Designing a minibinder for a dCMP deaminase family protein

Target sequence: MKPWQEKEGSVTPKKKGAAEPRRPRPEWDEYFMNIARVVALRGNCLRRRVAAIIVKDEQIISTGYNGTPRGVKNCFEGGCERCASDLPSGAGLGECVCSHAEENAIAQAAYHGIALADATLYCTMSPCLICARMIINAGIREVVFENEYEFSARTKRLFREAGVKFRRLSEPQRRPAG

Starting binder: MTVEELKKLSPEEQLDYYLENGPLMIPDPEEEGPMLTFIIPDSEDPSKHLELRMSFDRFKEIMSR

Predicted structure:
Amino acid sequence: MKPWQEKEGSVTPKKKGAAEPRRPRPEWDEYFMNIARVVALRGNCLRRRVAAIIVKDEQIISTGYNGTPRGVKNCFEGGCERCASDLPSGAGLGECVCSHAEENAIAQAAYHGIALADATLYCTMSPCLICARMIINAGIREVVFENEYEFSARTKRLFREAGVKFRRLSEPQRRPAG
Amino acid sequence: MTVEELKKLSPEEQLDYYLENGPLMIPDPEEEGPMLTFIIPDSEDPSKHLELRMSFDRFKEIMSR
């Protein structure tokens, strides 16, 4: 897969892994979502900061956060008139030039020629219907979300019909209240 | 950017470049203190890449700036 995976000059000591415990799948879900949360800190949208990461074989093969497209002035710099307006949440969405985190993660993979078939997408906010169509057509098999978009019943049905697993991140019993 | 050009950047600038240009990130959560390795390909030589390695806490700190 990678012609550059071996490089001279690496000084990182090799660790013997004999004492390393195996991690069950739920712990990986939590770890990947934590990475997505950190990626979201770079979101360039005035209204919300959302991120998605795409995972295959326990490696992150693409990331995205919401914001204006490549080469367009950032949202917080005035690149989207809708986001800078006084319009209420949900109004004027057809005028918004900010791309969703899921769109950006999929587009980044396309830009780099990376296949997304059978991957898992982790997103801090559940996908809207438009993103769901793209996720399905990209061949992504599983979507894990942290927070649910207010109206997701249609999106859930679409994922089910397409055979895409759509699930909320499992929360530990001692999930932080803050 | 080439690896030589990337080496001149700060870790924050390298992360910003990675977010736009280098999709591969390799987590290592079972090491003492979780680590992340960001693979940033050389723009001119596909056999080369920069490995940017940092703790999860450092990653979070930089991304919070």

Every structure and binding outcome here comes from computation rather than experiment.

1. Is p.Leu36Lys/p.Ser47Tyr likely to harm binding? Yes, severely, and the starting design remains the incumbent. Binder Leu36 packs against Ile35 on a target helix, while loop residue Ser47 has no steady contact. The mutant has no reliable pose, perhaps because charged lysine suits that hydrophobic spot poorly.

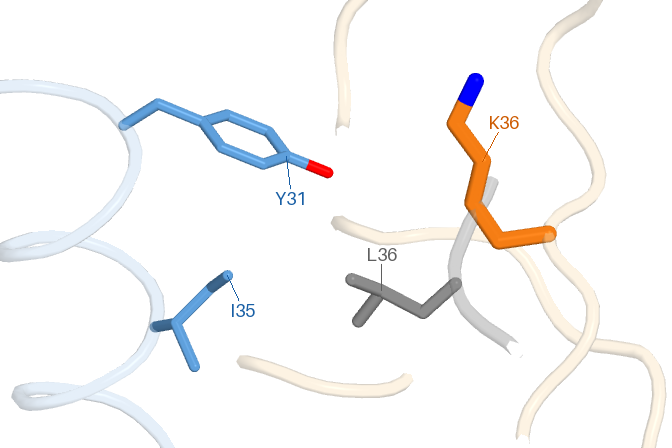
p.Leu36Lys overlaid on the earlier pose near target Tyr31 and Ile35, with the old side chain gray, the new one orange and target residues blue. Dashes in these pictures mark polar contacts in a single prediction; the text follows the consensus of the predictions, so the two can differ.

2. How would p.Glu30Asp/p.Pro34Leu alter the interaction? It is predicted to strengthen it, and both changes carry forward. Binder Glu30 pairs with target Arg23 but lies near the target's like-charged Glu20; the shorter aspartate pairs with target Arg25 instead. On the binder's second strand, Pro34 only grazes target Tyr31, whereas leucine packs against it and target Pro26. Either change could explain the gain.

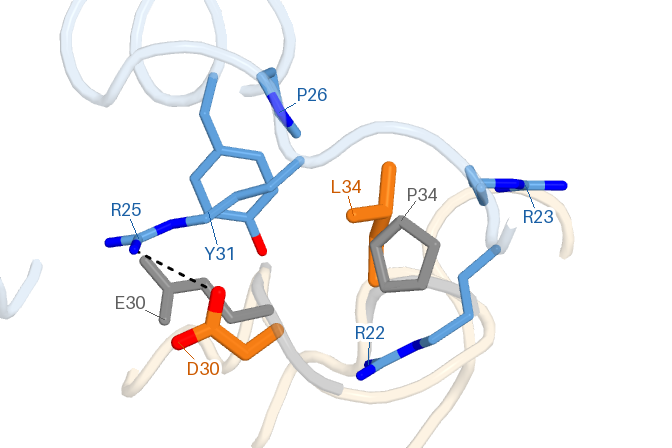
p.Glu30Asp/p.Pro34Leu near target Arg23, Arg25, Pro26 and Tyr31, with the old binder overlaid on the new pose.

3. Imagine the incumbent with only p.Glu20Gly/p.Leu24Arg added: how would its affinity compare? Predicted affinity is higher, making this the new incumbent. Glycine gives up the binder loop's salt bridge to target Arg70 but keeps the backbone hydrogen bond. On the first strand, arginine hydrogen-bonds to target Gln59, which leucine only brushed. The pose shifts, bringing binder Leu34 against target Ile35.

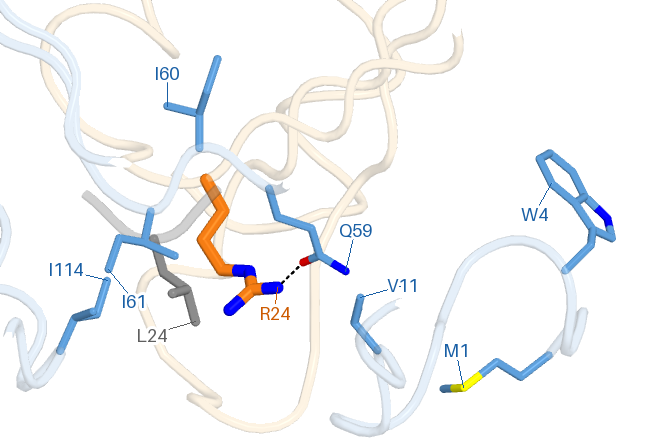
p.Leu24Arg near target Gln59, Ile60 and Ile61.

4. Is p.Pro27Leu/p.Asp28Asn/p.Arg65Lys a gain-of-affinity combination? No, predicted affinity falls, and the incumbent stays. Leucine keeps binder Pro27's packing on target Trp28 and Phe32 and adds target Ile60; the other two positions make no steady contact before or after. However, the binder shifts and its Leu34 leaves target Ile35, so extra bulk may cost packing elsewhere.

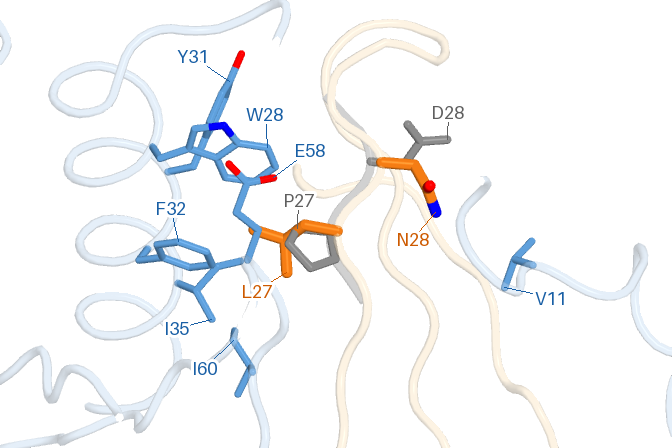
p.Pro27Leu/p.Asp28Asn near target Trp28, Phe32 and Ile60.

5. Is p.Asp28Gln/p.Leu36Tyr likely to be detrimental? Yes, predicted binding is far poorer, with no dependable pose. Binder Asp28 has no steady partner, so suspicion falls on replacing Leu36: tyrosine may be too bulky and polar to sit against target Ile35.

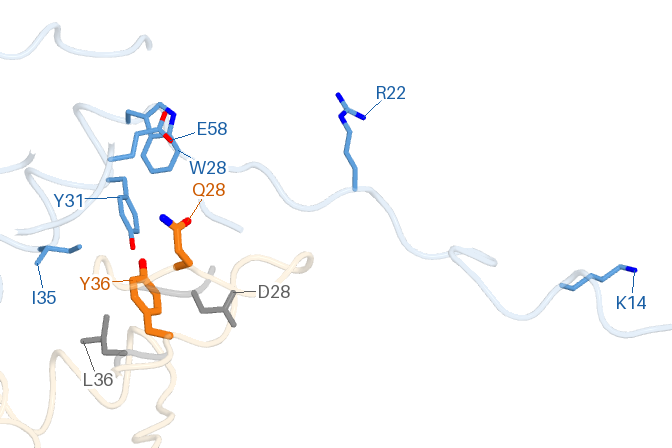
p.Asp28Gln/p.Leu36Tyr near target Trp28, Tyr31 and Ile35.

6. How would p.Lys48Asp/p.Phe56Arg/p.Lys60Pro affect the interaction? It is expected to weaken it greatly, and no convincing pose emerges. The binder's third helix rests Phe56 on target Asn34, Ile35 and Val38, and Lys60 on that same valine; loop residue Lys48 has no steady contact. Arginine brings charge to a largely nonpolar patch, and proline may distort the helix.

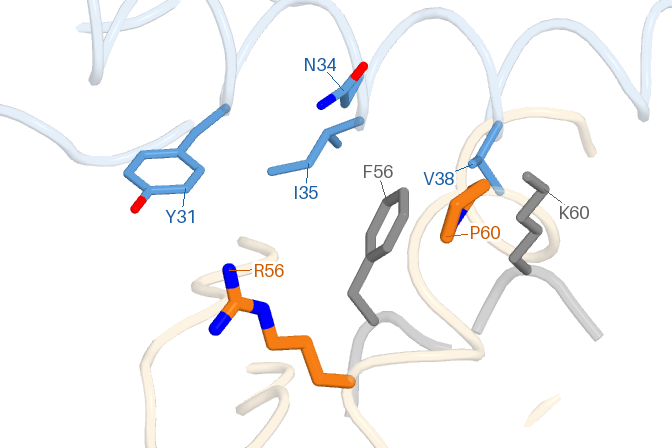
p.Phe56Arg/p.Lys60Pro overlaid on the earlier pose near target Asn34, Ile35 and Val38.

7. Picture the incumbent carrying p.Asn21Gln/p.Asp30Gln/p.His49Trp: how would its affinity compare? Predicted affinity is much lower, and the pose is uncertain. Binder loop residue Asn21 has a backbone hydrogen bond with target His112, while Asp30 and His49 now only skim the target. These contacts do not explain so large a loss.

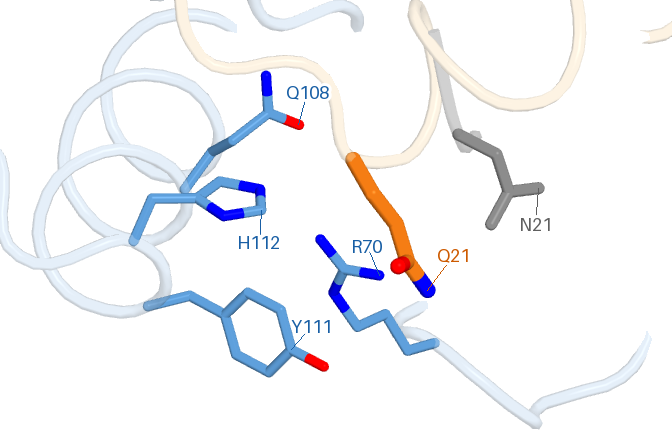
p.Asn21Gln near target Arg70, Gln108, Tyr111 and His112.

8. Does p.Pro23Ile/p.Arg24Pro/p.His49Arg gain affinity? No, predicted affinity drops sharply. Binder Pro23 packs on target Ser62, Gln108, His112 and Ile114, but isoleucine finds no steady contact in this shifted pose, nor does Arg49. Proline at 24 loses the hydrogen bond to target Gln59 and, lacking a backbone NH, may disturb the binder's first strand.

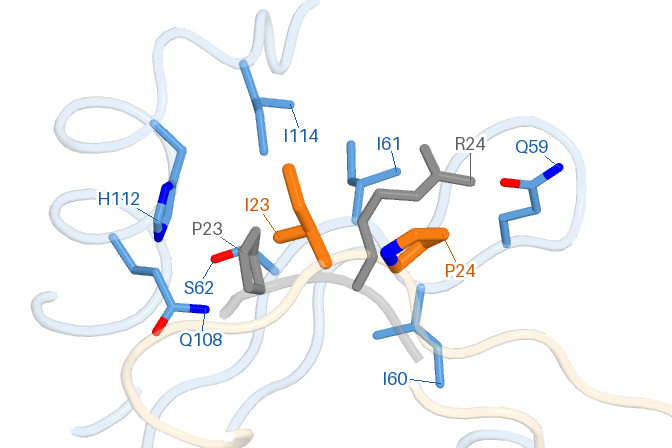
p.Pro23Ile/p.Arg24Pro near target Gln59, Ser62, His112 and Ile114.

9. Is p.Glu4Thr/p.Phe56Asn likely to hurt binding? Yes, badly, and the mutant cannot be placed with confidence. Binder Glu4, in the first helix, has no steady target contact. The likelier cause is that small, polar asparagine cannot replace the Phe56 ring over target Ile35 and Val38.

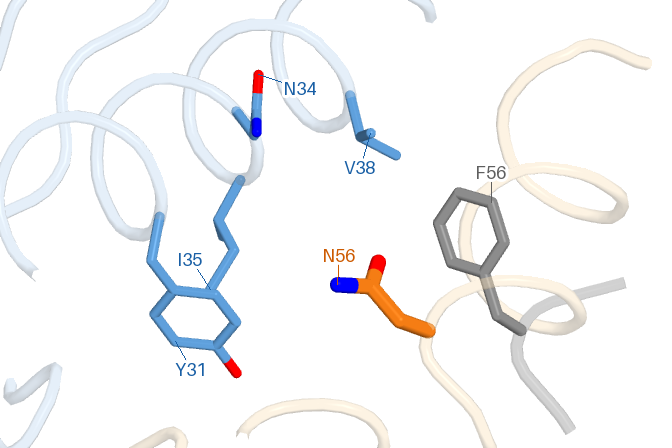
p.Phe56Asn near target Asn34, Ile35 and Val38.

10. What would p.Leu19Ala/p.Pro29Ser/p.Ser64Thr do to the interaction? It would weaken it greatly, by prediction. Alanine loses binder Leu19's packing on target Arg42, and serine loses Pro29's packing on target Arg23, Trp28 and Tyr31. Position 64 grazes target Leu41 either way. The pose moves, plausibly because two nonpolar supports disappear together.

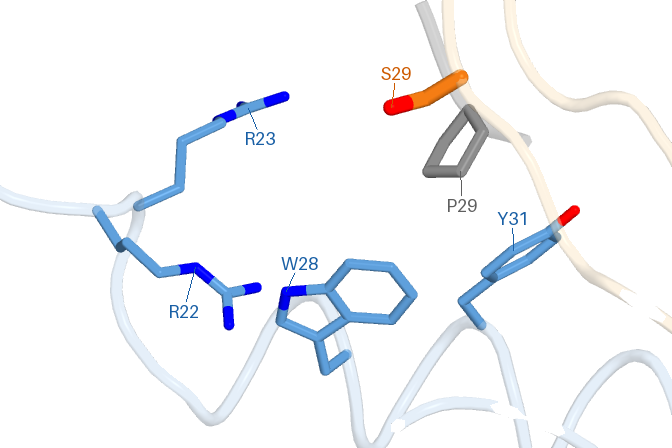
p.Pro29Ser near target Arg23, Trp28 and Tyr31.

11. Suppose a binder differs from the incumbent only by p.Arg24Met/p.Leu34Ile: how would its affinity compare? It is predicted to be far lower, with no trustworthy pose. Methionine lacks arginine's donors for hydrogen bonding to target Gln59. Isoleucine branches closer to the backbone than leucine and may fit target Tyr31 and Ile35 less well.

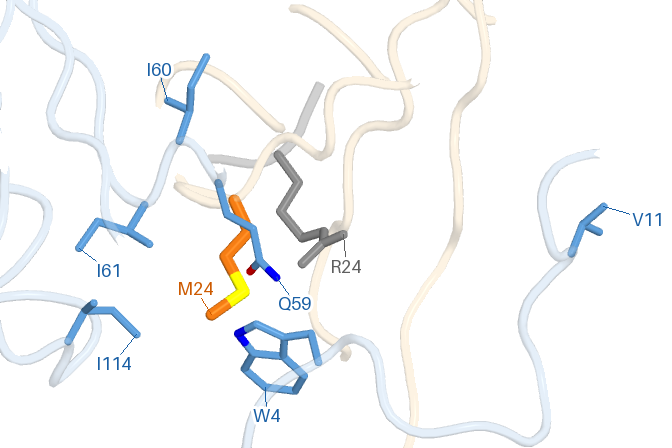
p.Arg24Met near target Gln59, Ile60 and Ile61.

12. Is p.Lys7Ala/p.Met25Gly a gain-of-affinity pair? No, computed affinity falls steeply, and no clear pose is found. Binder Lys7 has no steady contact, but Met25 packs on target Ile35 and Ile60 and pairs backbone to backbone with the latter. Glycine removes that side chain and probably loosens the strand pairing.

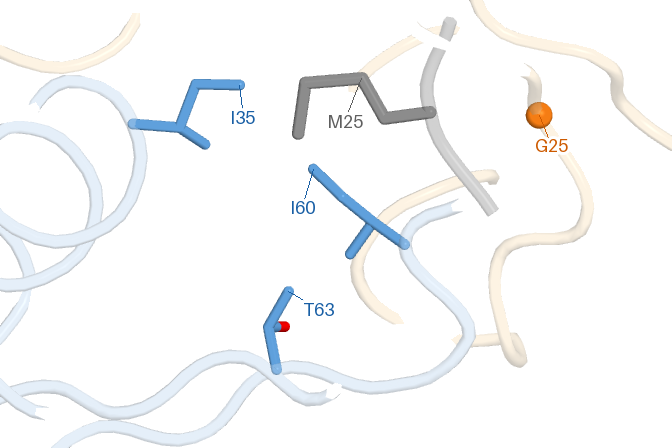
p.Met25Gly near target Ile35, Ile60 and Thr63.

13. Is p.Leu19Lys/p.Arg24His/p.Pro29Lys likely to impair binding? Yes, heavily. Neither lysine keeps a steady contact, so packing on target Arg23, Trp28, Tyr31 and Arg42 is lost at those positions; repulsion by the arginines may contribute. Histidine rests on target Ile61 instead of hydrogen-bonding to target Gln59.

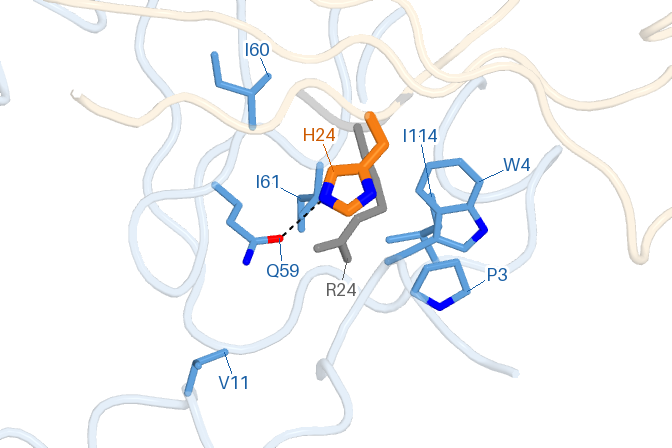
p.Arg24His near target Gln59, Ile60 and Ile61.

14. How would p.Arg24Ala/p.Glu51Ser alter the interaction? It is predicted to weaken it severely, leaving the pose unresolved. Binder Glu51, on the third strand, has no steady target contact. That points tentatively to alanine, which cannot hydrogen-bond through its side chain to target Gln59.

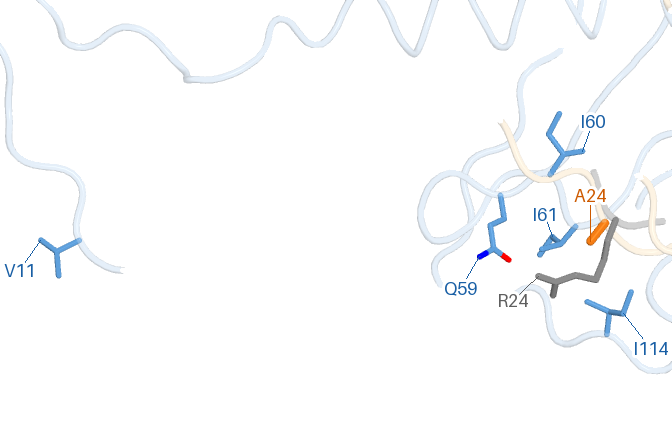
p.Arg24Ala near target Gln59, Ile60 and Ile61.

15. Imagine adding only p.Leu19Phe/p.Pro23Ile/p.Asp30Leu to the incumbent: how would affinity compare? It is predicted to be higher, and all three changes carry forward. The larger phenylalanine extends leucine's packing on target Arg42 to target Val39 and Tyr65. Isoleucine holds target His112 and Ile114, unlike in mutant 8, so its effect seems to depend on context; Leu30 has no steady contact. As the pose shifts, binder Gly20 gains backbone hydrogen bonds to target Gln108 and His112, while binder Asn21 loses its own.

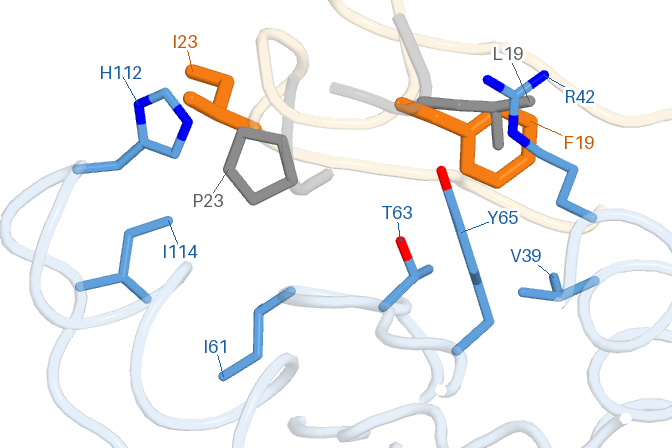
p.Leu19Phe/p.Pro23Ile near target Val39, Arg42, Tyr65, His112 and Ile114.

16. Does p.Phe19Tyr/p.Gly20Ala/p.Leu34Phe gain affinity? No, predicted affinity is greatly reduced. Tyrosine keeps target Arg42 but loses target Val39 and Tyr65, and alanine retains only the backbone bond to target Arg70. Phenylalanine at 34 keeps target Tyr31, but both it and binder Leu36 lose target Ile35. Each change adds bulk, which these sites may not accommodate.

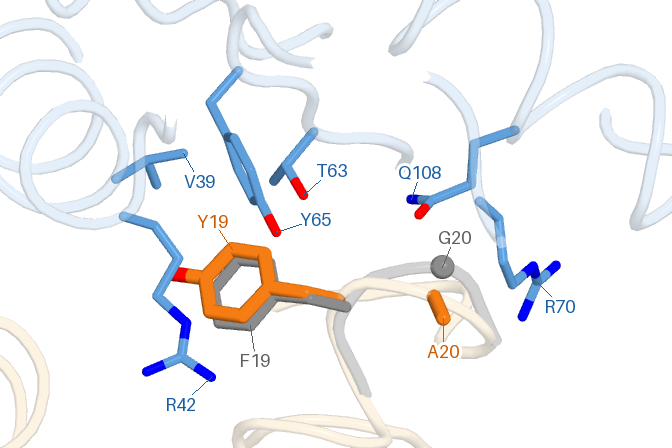
p.Phe19Tyr/p.Gly20Ala near target Val39, Arg42, Tyr65, Arg70 and Gln108.

Mutant 15 is the best design overall, with a confidently modelled interface and far better predicted binding than the start. It carries p.Leu19Phe/p.Glu20Gly/p.Pro23Ile/p.Leu24Arg/p.Glu30Leu/p.Pro34Leu.

Final binder: MTVEELKKLSPEEQLDYYFGNGIRMIPDPLEEGLMLTFIIPDSEDPSKHLELRMSFDRFKEIMSR

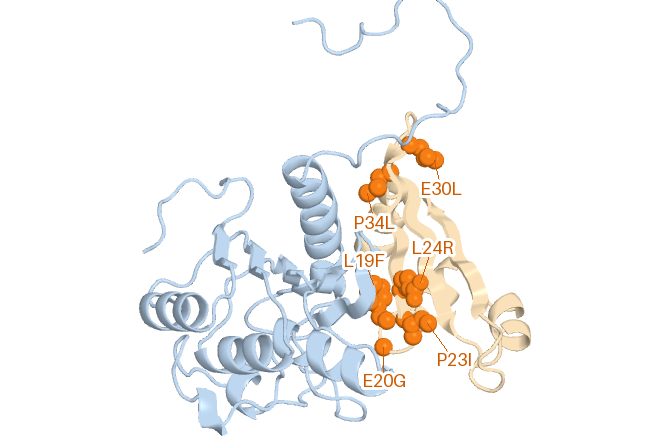
The final complex, with the target pale blue, the binder pale orange and side chains that differ from the start as orange spheres.

The predictions favor nonpolar cover for the target helix bearing Tyr31, Ile35 and Val38, supplied by binder Met25, Leu34, Leu36, Phe56, Phe59 and Met63. Along the binder's first strand, they favor isoleucine or proline at 23 against target His112 and Ile114, arginine at 24 beside target Gln59, backbone pairing with target Ile60, and prolines at 27 and 29 against target Trp28. Near target Arg42, the best design offers a salt bridge from Asp16 and an aromatic ring at 19, followed by a glycine whose backbone bonds to target Arg70, Gln108 and His112.

The predictions argue against charged or polar replacements at binder positions 19, 29, 36 and 56, against stripping the side chain from 25, and against giving up Arg24 or Leu34. Because every mutant combines changes, these preferences remain inferences.